The target is an ABM domain-containing protein from Mycobacteriaceae.

Target sequence: MRRAAVVQYHTSADSAGHNRNLIEEVLIELAARDPGGLDYQVFQFEDGTGFLHLAVFDGTADPFADCAADREFHRELEQRLATPPIISRAMLIGAYFGRNR

Starting nanobody, numbered sequentially along the chain: DVQLVESGGGLVQPGGSLRLSCVASGFTISNYIMGWVRQAPGKGLEWVSDIDFSGTTYYADSVKGRFAISRDNAKNTLYLQMNRLKPEDTAVYYCARHSIHGLPGNVSSINIAGQGTQVTVSS

This is the structural model for those sequences.
Amino acid sequence: MRRAAVVQYHTSADSAGHNRNLIEEVLIELAARDPGGLDYQVFQFEDGTGFLHLAVFDGTADPFADCAADREFHRELEQRLATPPIISRAMLIGAYFGRNR
Amino acid sequence: DVQLVESGGGLVQPGGSLRLSCVASGFTISNYIMGWVRQAPGKGLEWVSDIDFSGTTYYADSVKGRFAISRDNAKNTLYLQMNRLKPEDTAVYYCARHSIHGLPGNVSSINIAGQGTQVTVSS
């Protein structure tokens, strides 16, 4: 089974838009570089300030290591947080991705 | 500003002990996976130990049984007790914080580290 990090937090209302923009830049850079070894999904909750990151890894390599946008996301992260991050370790037990887009 | 400051390194004989300290500022260490990595002369970074937010501890096989990681949340300080030191433990030791998506035991997920403290084990 593949190891995963499950991360949940809220930003302040004033920081939520910026936080989303930083996450979008991470996803753009990952898509462009296409390093593999990672399934990465991020959700913004309907309350506008809640965020959930799901990162599922294939092995020991870290596809984020050379990702400049991920470094920018972590820069001043503490200034954006209204709640501390809750980080859980998980194993992926299954997935279904429909092809109807 | 996020900062990690290590101390407690030095020169010690084989079989000796040292205790490293790391004071964190700008974040609360108990909310993150925190740990120690080391770099021997001319080598890459090697993972040593992590402690997660629940207090569960993790060790590289090379140090298991000899090193103990701990933290004092009131002082926002991370520790590494190193016992029965060997010459191969000689390295610069870095206090480290993992990214929010990092996993214990993975050097690549460390995105913040201190300036390091030198540990030298020689007779």
């Amino acid at each position: 089974m593949r190891r995963a990090a499950v991360v949940q937090y809220h930003t302040s209302a004033d920081s939520a838009g910026h936080n989303r923009n930083l996450i979008e830049e991470v996803l753009i850079e990952l898509a462009a570089r296409d390093p593999g070894g990672l399934d990465y999904q991020v959700f913004q909750f309907e309350d506008g300030t809640g965020f959930l990151h799901l990162a599922v890894f294939d092995g020991t390599a870290d596809p984020f290591a050379d990702c400049a946008a991920d470094r920018e996301f972590h820069r001043e992260l503490e200034q954006r947080l209204a709640t501390p991050p809750i980080i859980s370790r998980a194993m992926l037990i299954g997935a279904y991705f429909g092809r109807n887009r | 500003d996020v900062q990690l400051v290590e101390s407690g390194g030095g020169l010690v004989q084989p079989g000796g002990s040292l205790r490293l300290s790391c004071v964190a500022s700008g974040f609360t260490i108990s909310n993150y996976i925190m740990g120690w990595v080391r770099q021997a002369p001319g080598k890459g970074l090697e993972w040593v130990s992590d402690i997660d937010f629940s207090g569960t501890t993790y060790y590289a096989d090379s140090v298991k049984g000899r090193f103990a990681i701990s933290r004092d949340n009131a002082k926002n300080t991370l520790y590494l007790q190193m016992n029965r030191l060997k010459p191969e433990d000689t390295a610069v030791y870095y206090c480290a914080r993992h990214s929010i998506h990092g996993l214990p035991g993975n050097v690549s997920s460390i995105n913040i580290a201190g300036q390091g403290t030198q540990v030298t084990v020689s007779s």

Every structure and effect on binding described here comes from computation, not experiment.

## Candidate 1

The binder takes leucine in place of Phe27, tryptophan in place of Tyr32 and methionine in place of Asn106. Originally, Phe27 touches target Glu78, Tyr32 hydrogen-bonds to Glu78 and touches Pro85, and Asn106 bonds to the target's Thr60 backbone.

No net effect on predicted binding follows. Leucine and tryptophan preserve the Glu78 contacts, while methionine trades a hydrogen bond for packing against target Phe57 and Asp62. The starting design remains the template for further substitutions.

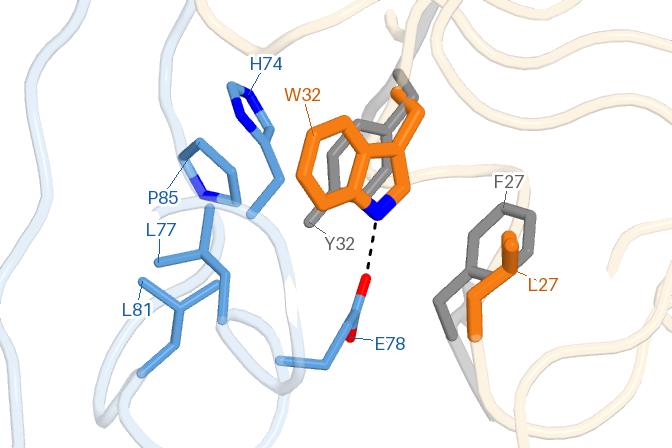
Tryptophan replacing Tyr32 and leucine replacing Phe27 near target Leu77 and Glu78, with old side chains gray, new ones orange and target residues blue. Only one of the repeated predictions is pictured each time, with dashes for its possible hydrogen bonds; a bond that most other predictions lack is treated as absent in the text.

## Candidate 2

Lysine goes in place of Tyr32, which contacts target Glu78 and Pro85, and tyrosine in place of Pro104, which rests against target Arg89.

With these, the binder is predicted to grip far worse. No reliable pose emerges to show which is responsible.

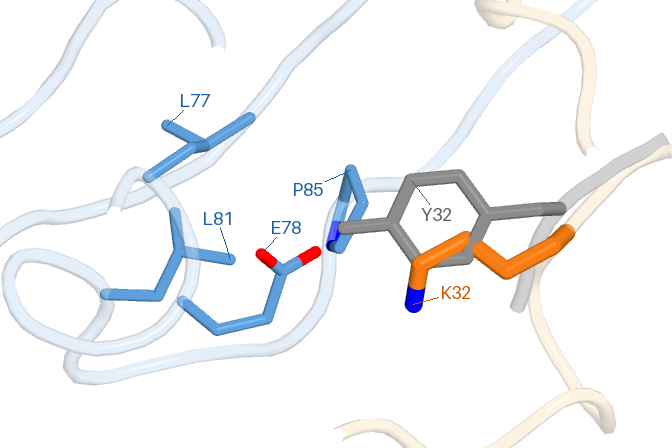
Lysine replacing Tyr32, overlaid on the earlier pose near target Glu78 and Pro85.

## Candidate 3

Asparagine goes in place of His101, which touches target Phe64 and hydrogen-bonds to Asp70.

This variant is predicted to bind less tightly than the template. Its placement is uncertain, so contacts cannot explain the loss.

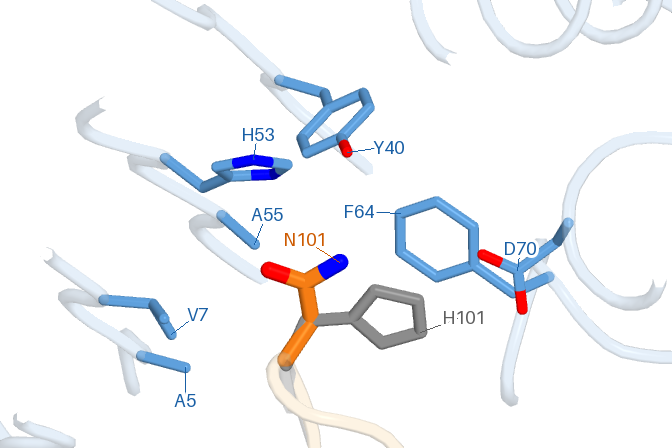
Asparagine replacing His101 near target Phe64 and Asp70.

## Candidate 4

Isoleucine stands in place of His101, the partner of target Phe64 and Asp70, and lysine in place of Ser109, whose backbone bonds to target Asp62.

The binder's modelled hold is far weaker, with no dependable pose. Isoleucine cannot reproduce histidine's hydrogen bond, which may contribute.

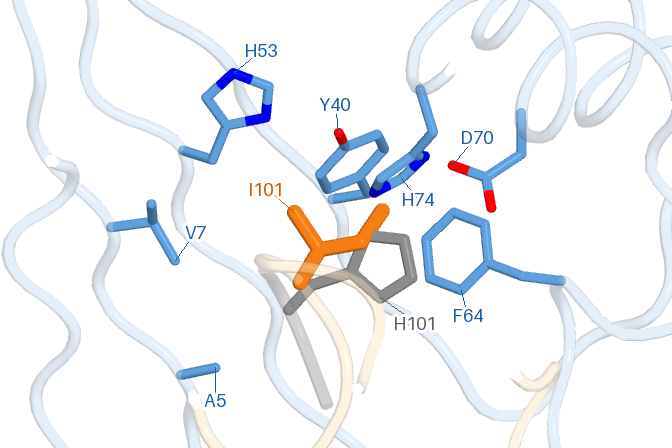
Isoleucine replacing His101 near target Phe64 and Asp70.

## Candidate 5

The only substitution is phenylalanine in place of His101, beside target Phe64 and Asp70.

It sharply reduces predicted binding. The pose is unresolved, but an aromatic ring without polar atoms appears insufficient here.

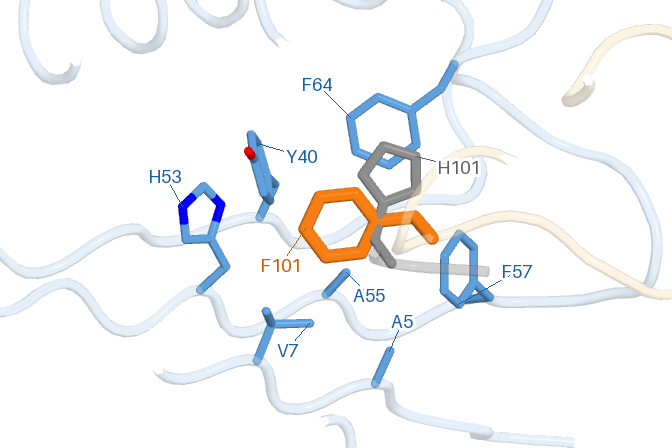
Phenylalanine replacing His101 near target Tyr40, His53 and Phe64.

## Candidate 6

This candidate has leucine in place of Ile100, tyrosine in place of Leu103 and glycine in place of Ile110. Ile100 touches target Val7, Phe73 and His74; Leu103 touches target Arg3, Ala5 and Phe57; Ile110 has no lasting partner.

Predicted affinity rises, and this becomes the template. In a shifted pose, Leu100 adds target Leu77 and Pro85, Tyr103 exchanges Ala5 for Ala4 and Arg89, and Gly110 grazes Ala65 and Asp66. Broader packing may outweigh the Glu78 contacts lost by binder Phe27 and Tyr32, though the three effects are not separated here.

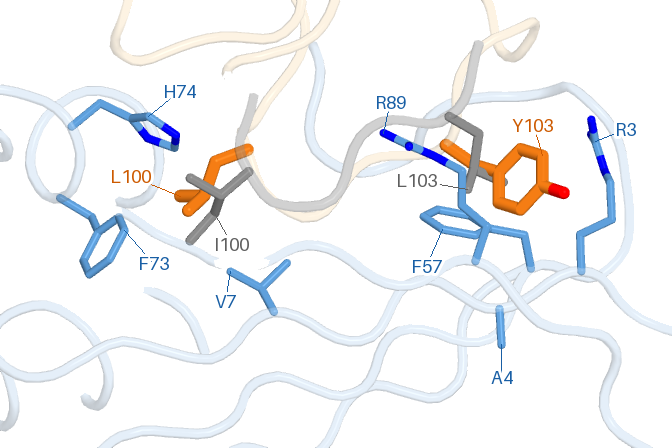
Leucine replacing Ile100 and tyrosine replacing Leu103 near target Arg3, Val7, His74 and Arg89.

## Candidate 7

Leucine returns in place of Tyr103, which lies against target Arg3, Ala4, Phe57 and Arg89.

A large impairment of predicted binding follows. Leucine keeps only Arg3 and Phe57. This isolates tyrosine's contribution, which probably comes from its broad ring reaching both arginines.

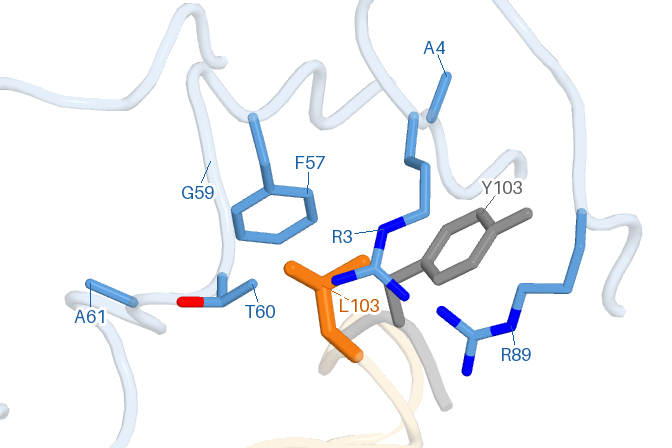
Leucine replacing Tyr103 near target Arg3, Ala4, Phe57 and Arg89.

## Candidate 8

Serine goes in place of Gly102, which only brushes target Ala5 and Phe57.

With serine, the binder is expected to grip better, and the substitution joins the template. Ser102 hydrogen-bonds to target Asp62, while binder Asn106 and Ser108 gain bonds to the backbone of target Gly59 and Asp62. The small hydroxyl plausibly helps secure this target loop.

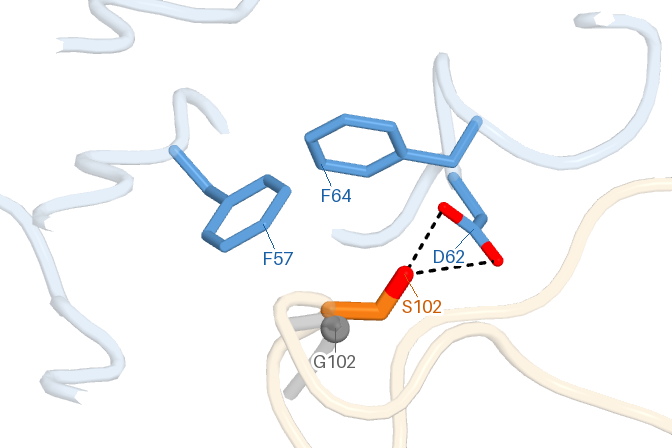
Serine replacing Gly102 near target Phe57, Asp62 and Phe64.

## Candidate 9

Threonine stands in place of Asn106, which hydrogen-bonds to target Arg3 and the backbone of Gly59 and Ala61.

The variant is computed to bind less tightly than the template. Threonine touches target Thr60, Ala61 and Asp62 but makes none of those bonds, probably lacking the amide's reach and geometry.

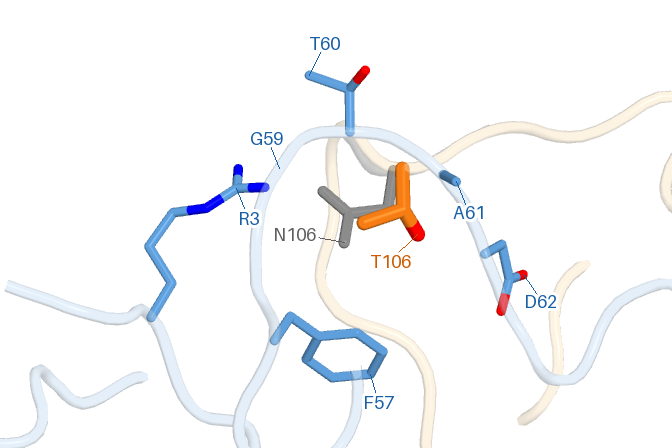
Threonine replacing Asn106 near target Arg3, Gly59 and Ala61.

## Candidate 10

Leucine goes in place of Ser102, the partner of target Asp62, and glutamine in place of Asn106, which links target Arg3, Gly59 and Ala61.

The predicted hold is much weaker. Leucine meets Asp62 without bonding, and glutamine retains only the Ala61 hydrogen bond. This loop seems to suit short polar partners.

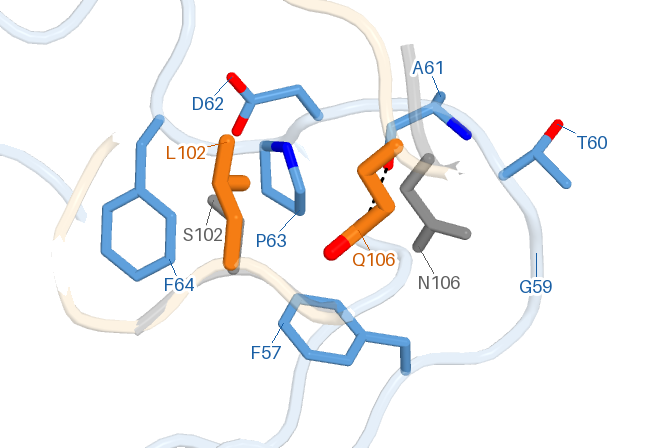
Glutamine replacing Asn106 and leucine replacing Ser102 near target Ala61 and Asp62.

## Candidate 11

Valine goes in place of both Leu100 and His101, and asparagine in place of Val107. In the template, Leu100 touches target Val7, His74, Pro85 and Ile87; His101 bonds to target Tyr40 and Asp70; Val107 pairs backbones with target Thr60.

Together these greatly reduce modelled binding. The pose moves, Val100 misses Pro85, Val101 makes no hydrogen bonds, and Asn107 loses Thr60. Any of these could matter.

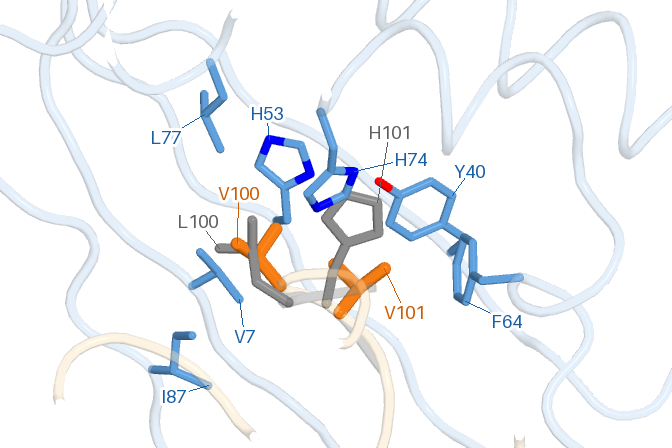
Valines replacing Leu100 and His101 near target Val7, Tyr40 and His74.

## Candidate 12

Threonine goes in place of Asn106, bonded to target Arg3, Gly59 and Ala61, and proline in place of Val107, bonded to target Thr60.

The result is a large loss of predicted affinity. The binder shifts, and both positions lose their hydrogen bonds. Proline lacks a backbone NH and restricts loop shape, which may compound threonine's cost.

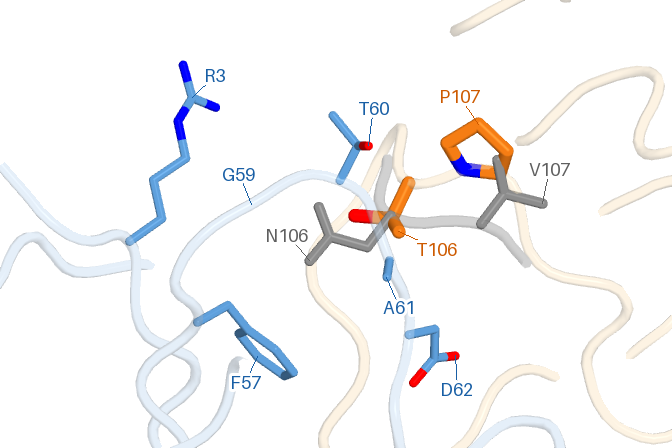
Threonine replacing Asn106 and proline replacing Val107 near target Gly59, Thr60 and Ala61.

## Candidate 13

The binder takes asparagine in place of His101, glutamine in place of Tyr103 and histidine in place of Val107. The old residues' target partners include Tyr40 and Asp70, Ala4 and Arg89, and Thr60, respectively.

Severe impairment of binding is predicted. In an altered pose, Asn101 bonds to Tyr40 but not Asp70, Gln103 misses Ala4 and Arg89, and His107 only skims Thr60. Candidate 7 makes the missing tyrosine a likely contributor.

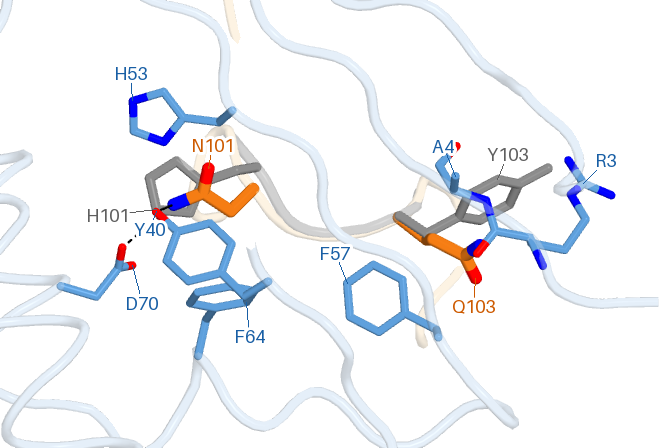
Asparagine replacing His101 and glutamine replacing Tyr103 near target Arg3, Tyr40 and Asp70.

## Candidate 14

Tyrosine goes in place of Ser30, which grazes target Glu78; leucine in place of Tyr58, against target Arg89; and histidine in place of Leu100, among target Val7, His74, Pro85 and Ile87.

This binder's computed grip is far worse. Tyr30 brushes target Pro84, and Leu58 keeps Arg89. His100 gains a bond to His74 but loses Val7 and Ile87, suggesting that a polar ring fits this greasy patch poorly.

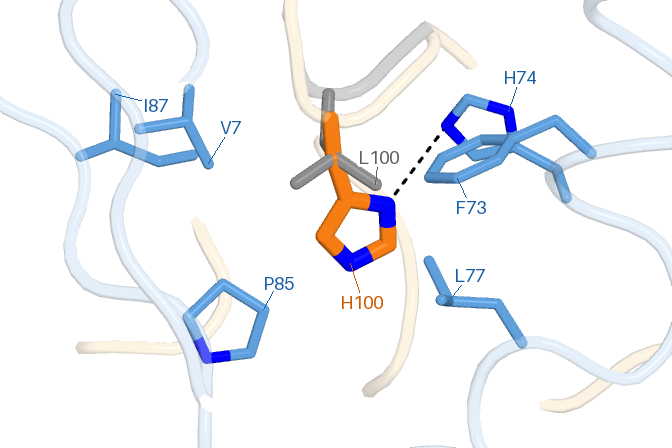
Histidine replacing Leu100 near target Val7, His74 and Ile87.

## Candidate 15

Valine stands in place of Ser102, and glutamate in place of both Tyr103 and Pro104. The serine bonds to target Asp62, and the other two share target Arg89.

The variant is expected to bind far less tightly than the template, and no trustworthy pose appears. Any attraction to the target's arginines apparently fails to offset what is removed.

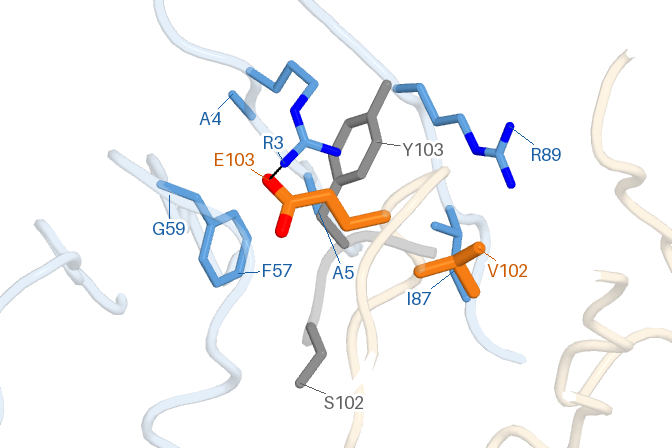
Glutamate replacing Tyr103 and valine replacing Ser102 near target Arg3, Phe57 and Arg89.

## Candidate 16

Methionine goes in place of Phe53, against target Pro85; threonine in place of Tyr58, against target Arg89; and serine in place of Gly110, near target Ala65 and Asp66.

The modelled hold is much weaker. The binder repositions, with Met53 on target Ile87, Ser110 on target Arg71 and Thr58 disengaged. Lost aromatic packing may contribute.

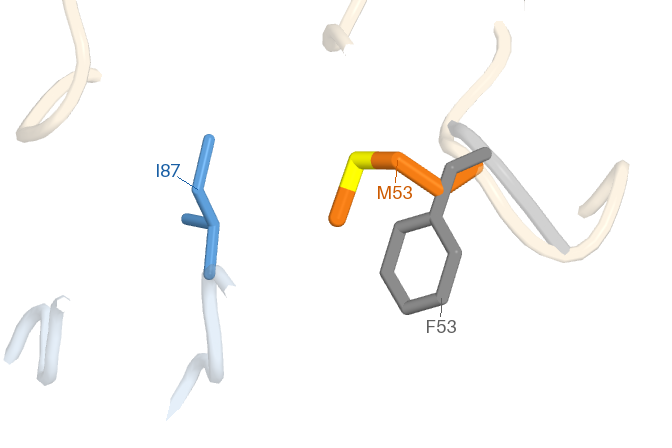
Methionine replacing Phe53 near target Ile87, with the old binder overlaid on the new pose.

## Candidate 17

Phenylalanine goes in place of Ile33, which touches target Ile87, and asparagine in place of His101, which bonds to target Tyr40 and Asp70 and touches His53, Phe64 and Phe73.

The pair boosts predicted binding and is kept. Phe33 has no persistent target contact, while Asn101 hydrogen-bonds to Tyr40, Asp70 and now His53. Since asparagine alone sets the starting design back, any benefit probably depends on the remodelled loop or an indirect effect of Phe33.

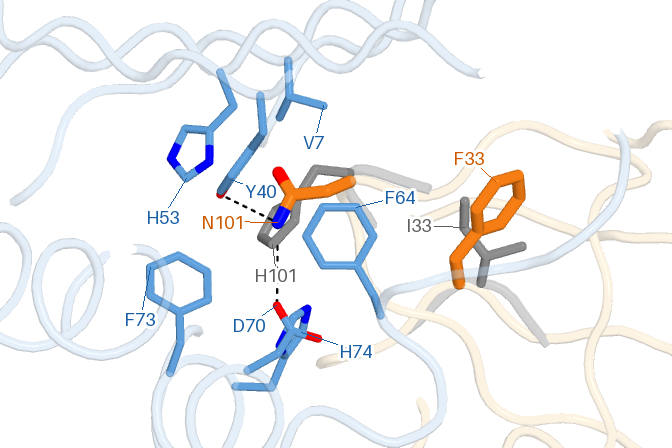
Asparagine replacing His101 and phenylalanine replacing Ile33, with target Tyr40, His53 and Asp70.

## What the predictions favor

Candidate 17 is the best design, with a confidently modelled interface and far better predicted binding than the start. It carries Phe33, Leu100, Asn101, Ser102, Tyr103 and Gly110.

Final sequence: DVQLVESGGGLVQPGGSLRLSCVASGFTISNYFMGWVRQAPGKGLEWVSDIDFSGTTYYADSVKGRFAISRDNAKNTLYLQMNRLKPEDTAVYYCARHSLNSYPGNVSSGNIAGQGTQVTVSS

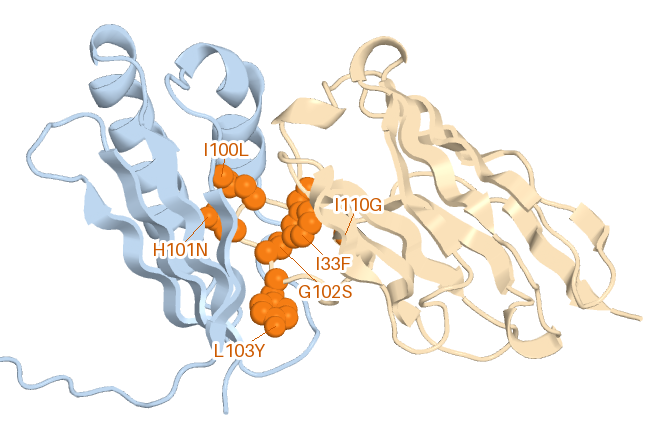
The final complex, with the target pale blue, the binder pale orange and side chains that differ from the start as orange spheres.

Binder positions 100 to 107 carry much of the interface. For packing, the predictions favor an aliphatic residue such as leucine at 100, against target Val7, Phe73, His74 and Pro85, and tyrosine at 103, spanning target Arg3, Ala4, Phe57 and Arg89. Binder Phe53 and Tyr58 add flanking contacts, though neither is tested alone.

For hydrogen bonds, they favor compact polar residues: serine at 102 for target Asp62, and asparagine at 106 for target Arg3, Gly59 and Ala61, with the Val107 backbone free to pair with target Thr60. Position 101 suits histidine or, in the final context, asparagine, facing target Tyr40, His53 and Asp70.

The predictions argue against nonpolar residues at 101, giving up Tyr103 and replacing Asn106 once its bonds are established. On the weaker evidence of combined substitutions, they also discourage histidine at 100, hydrophobic bulk at 102, glutamates at 103 and 104, and proline at 107.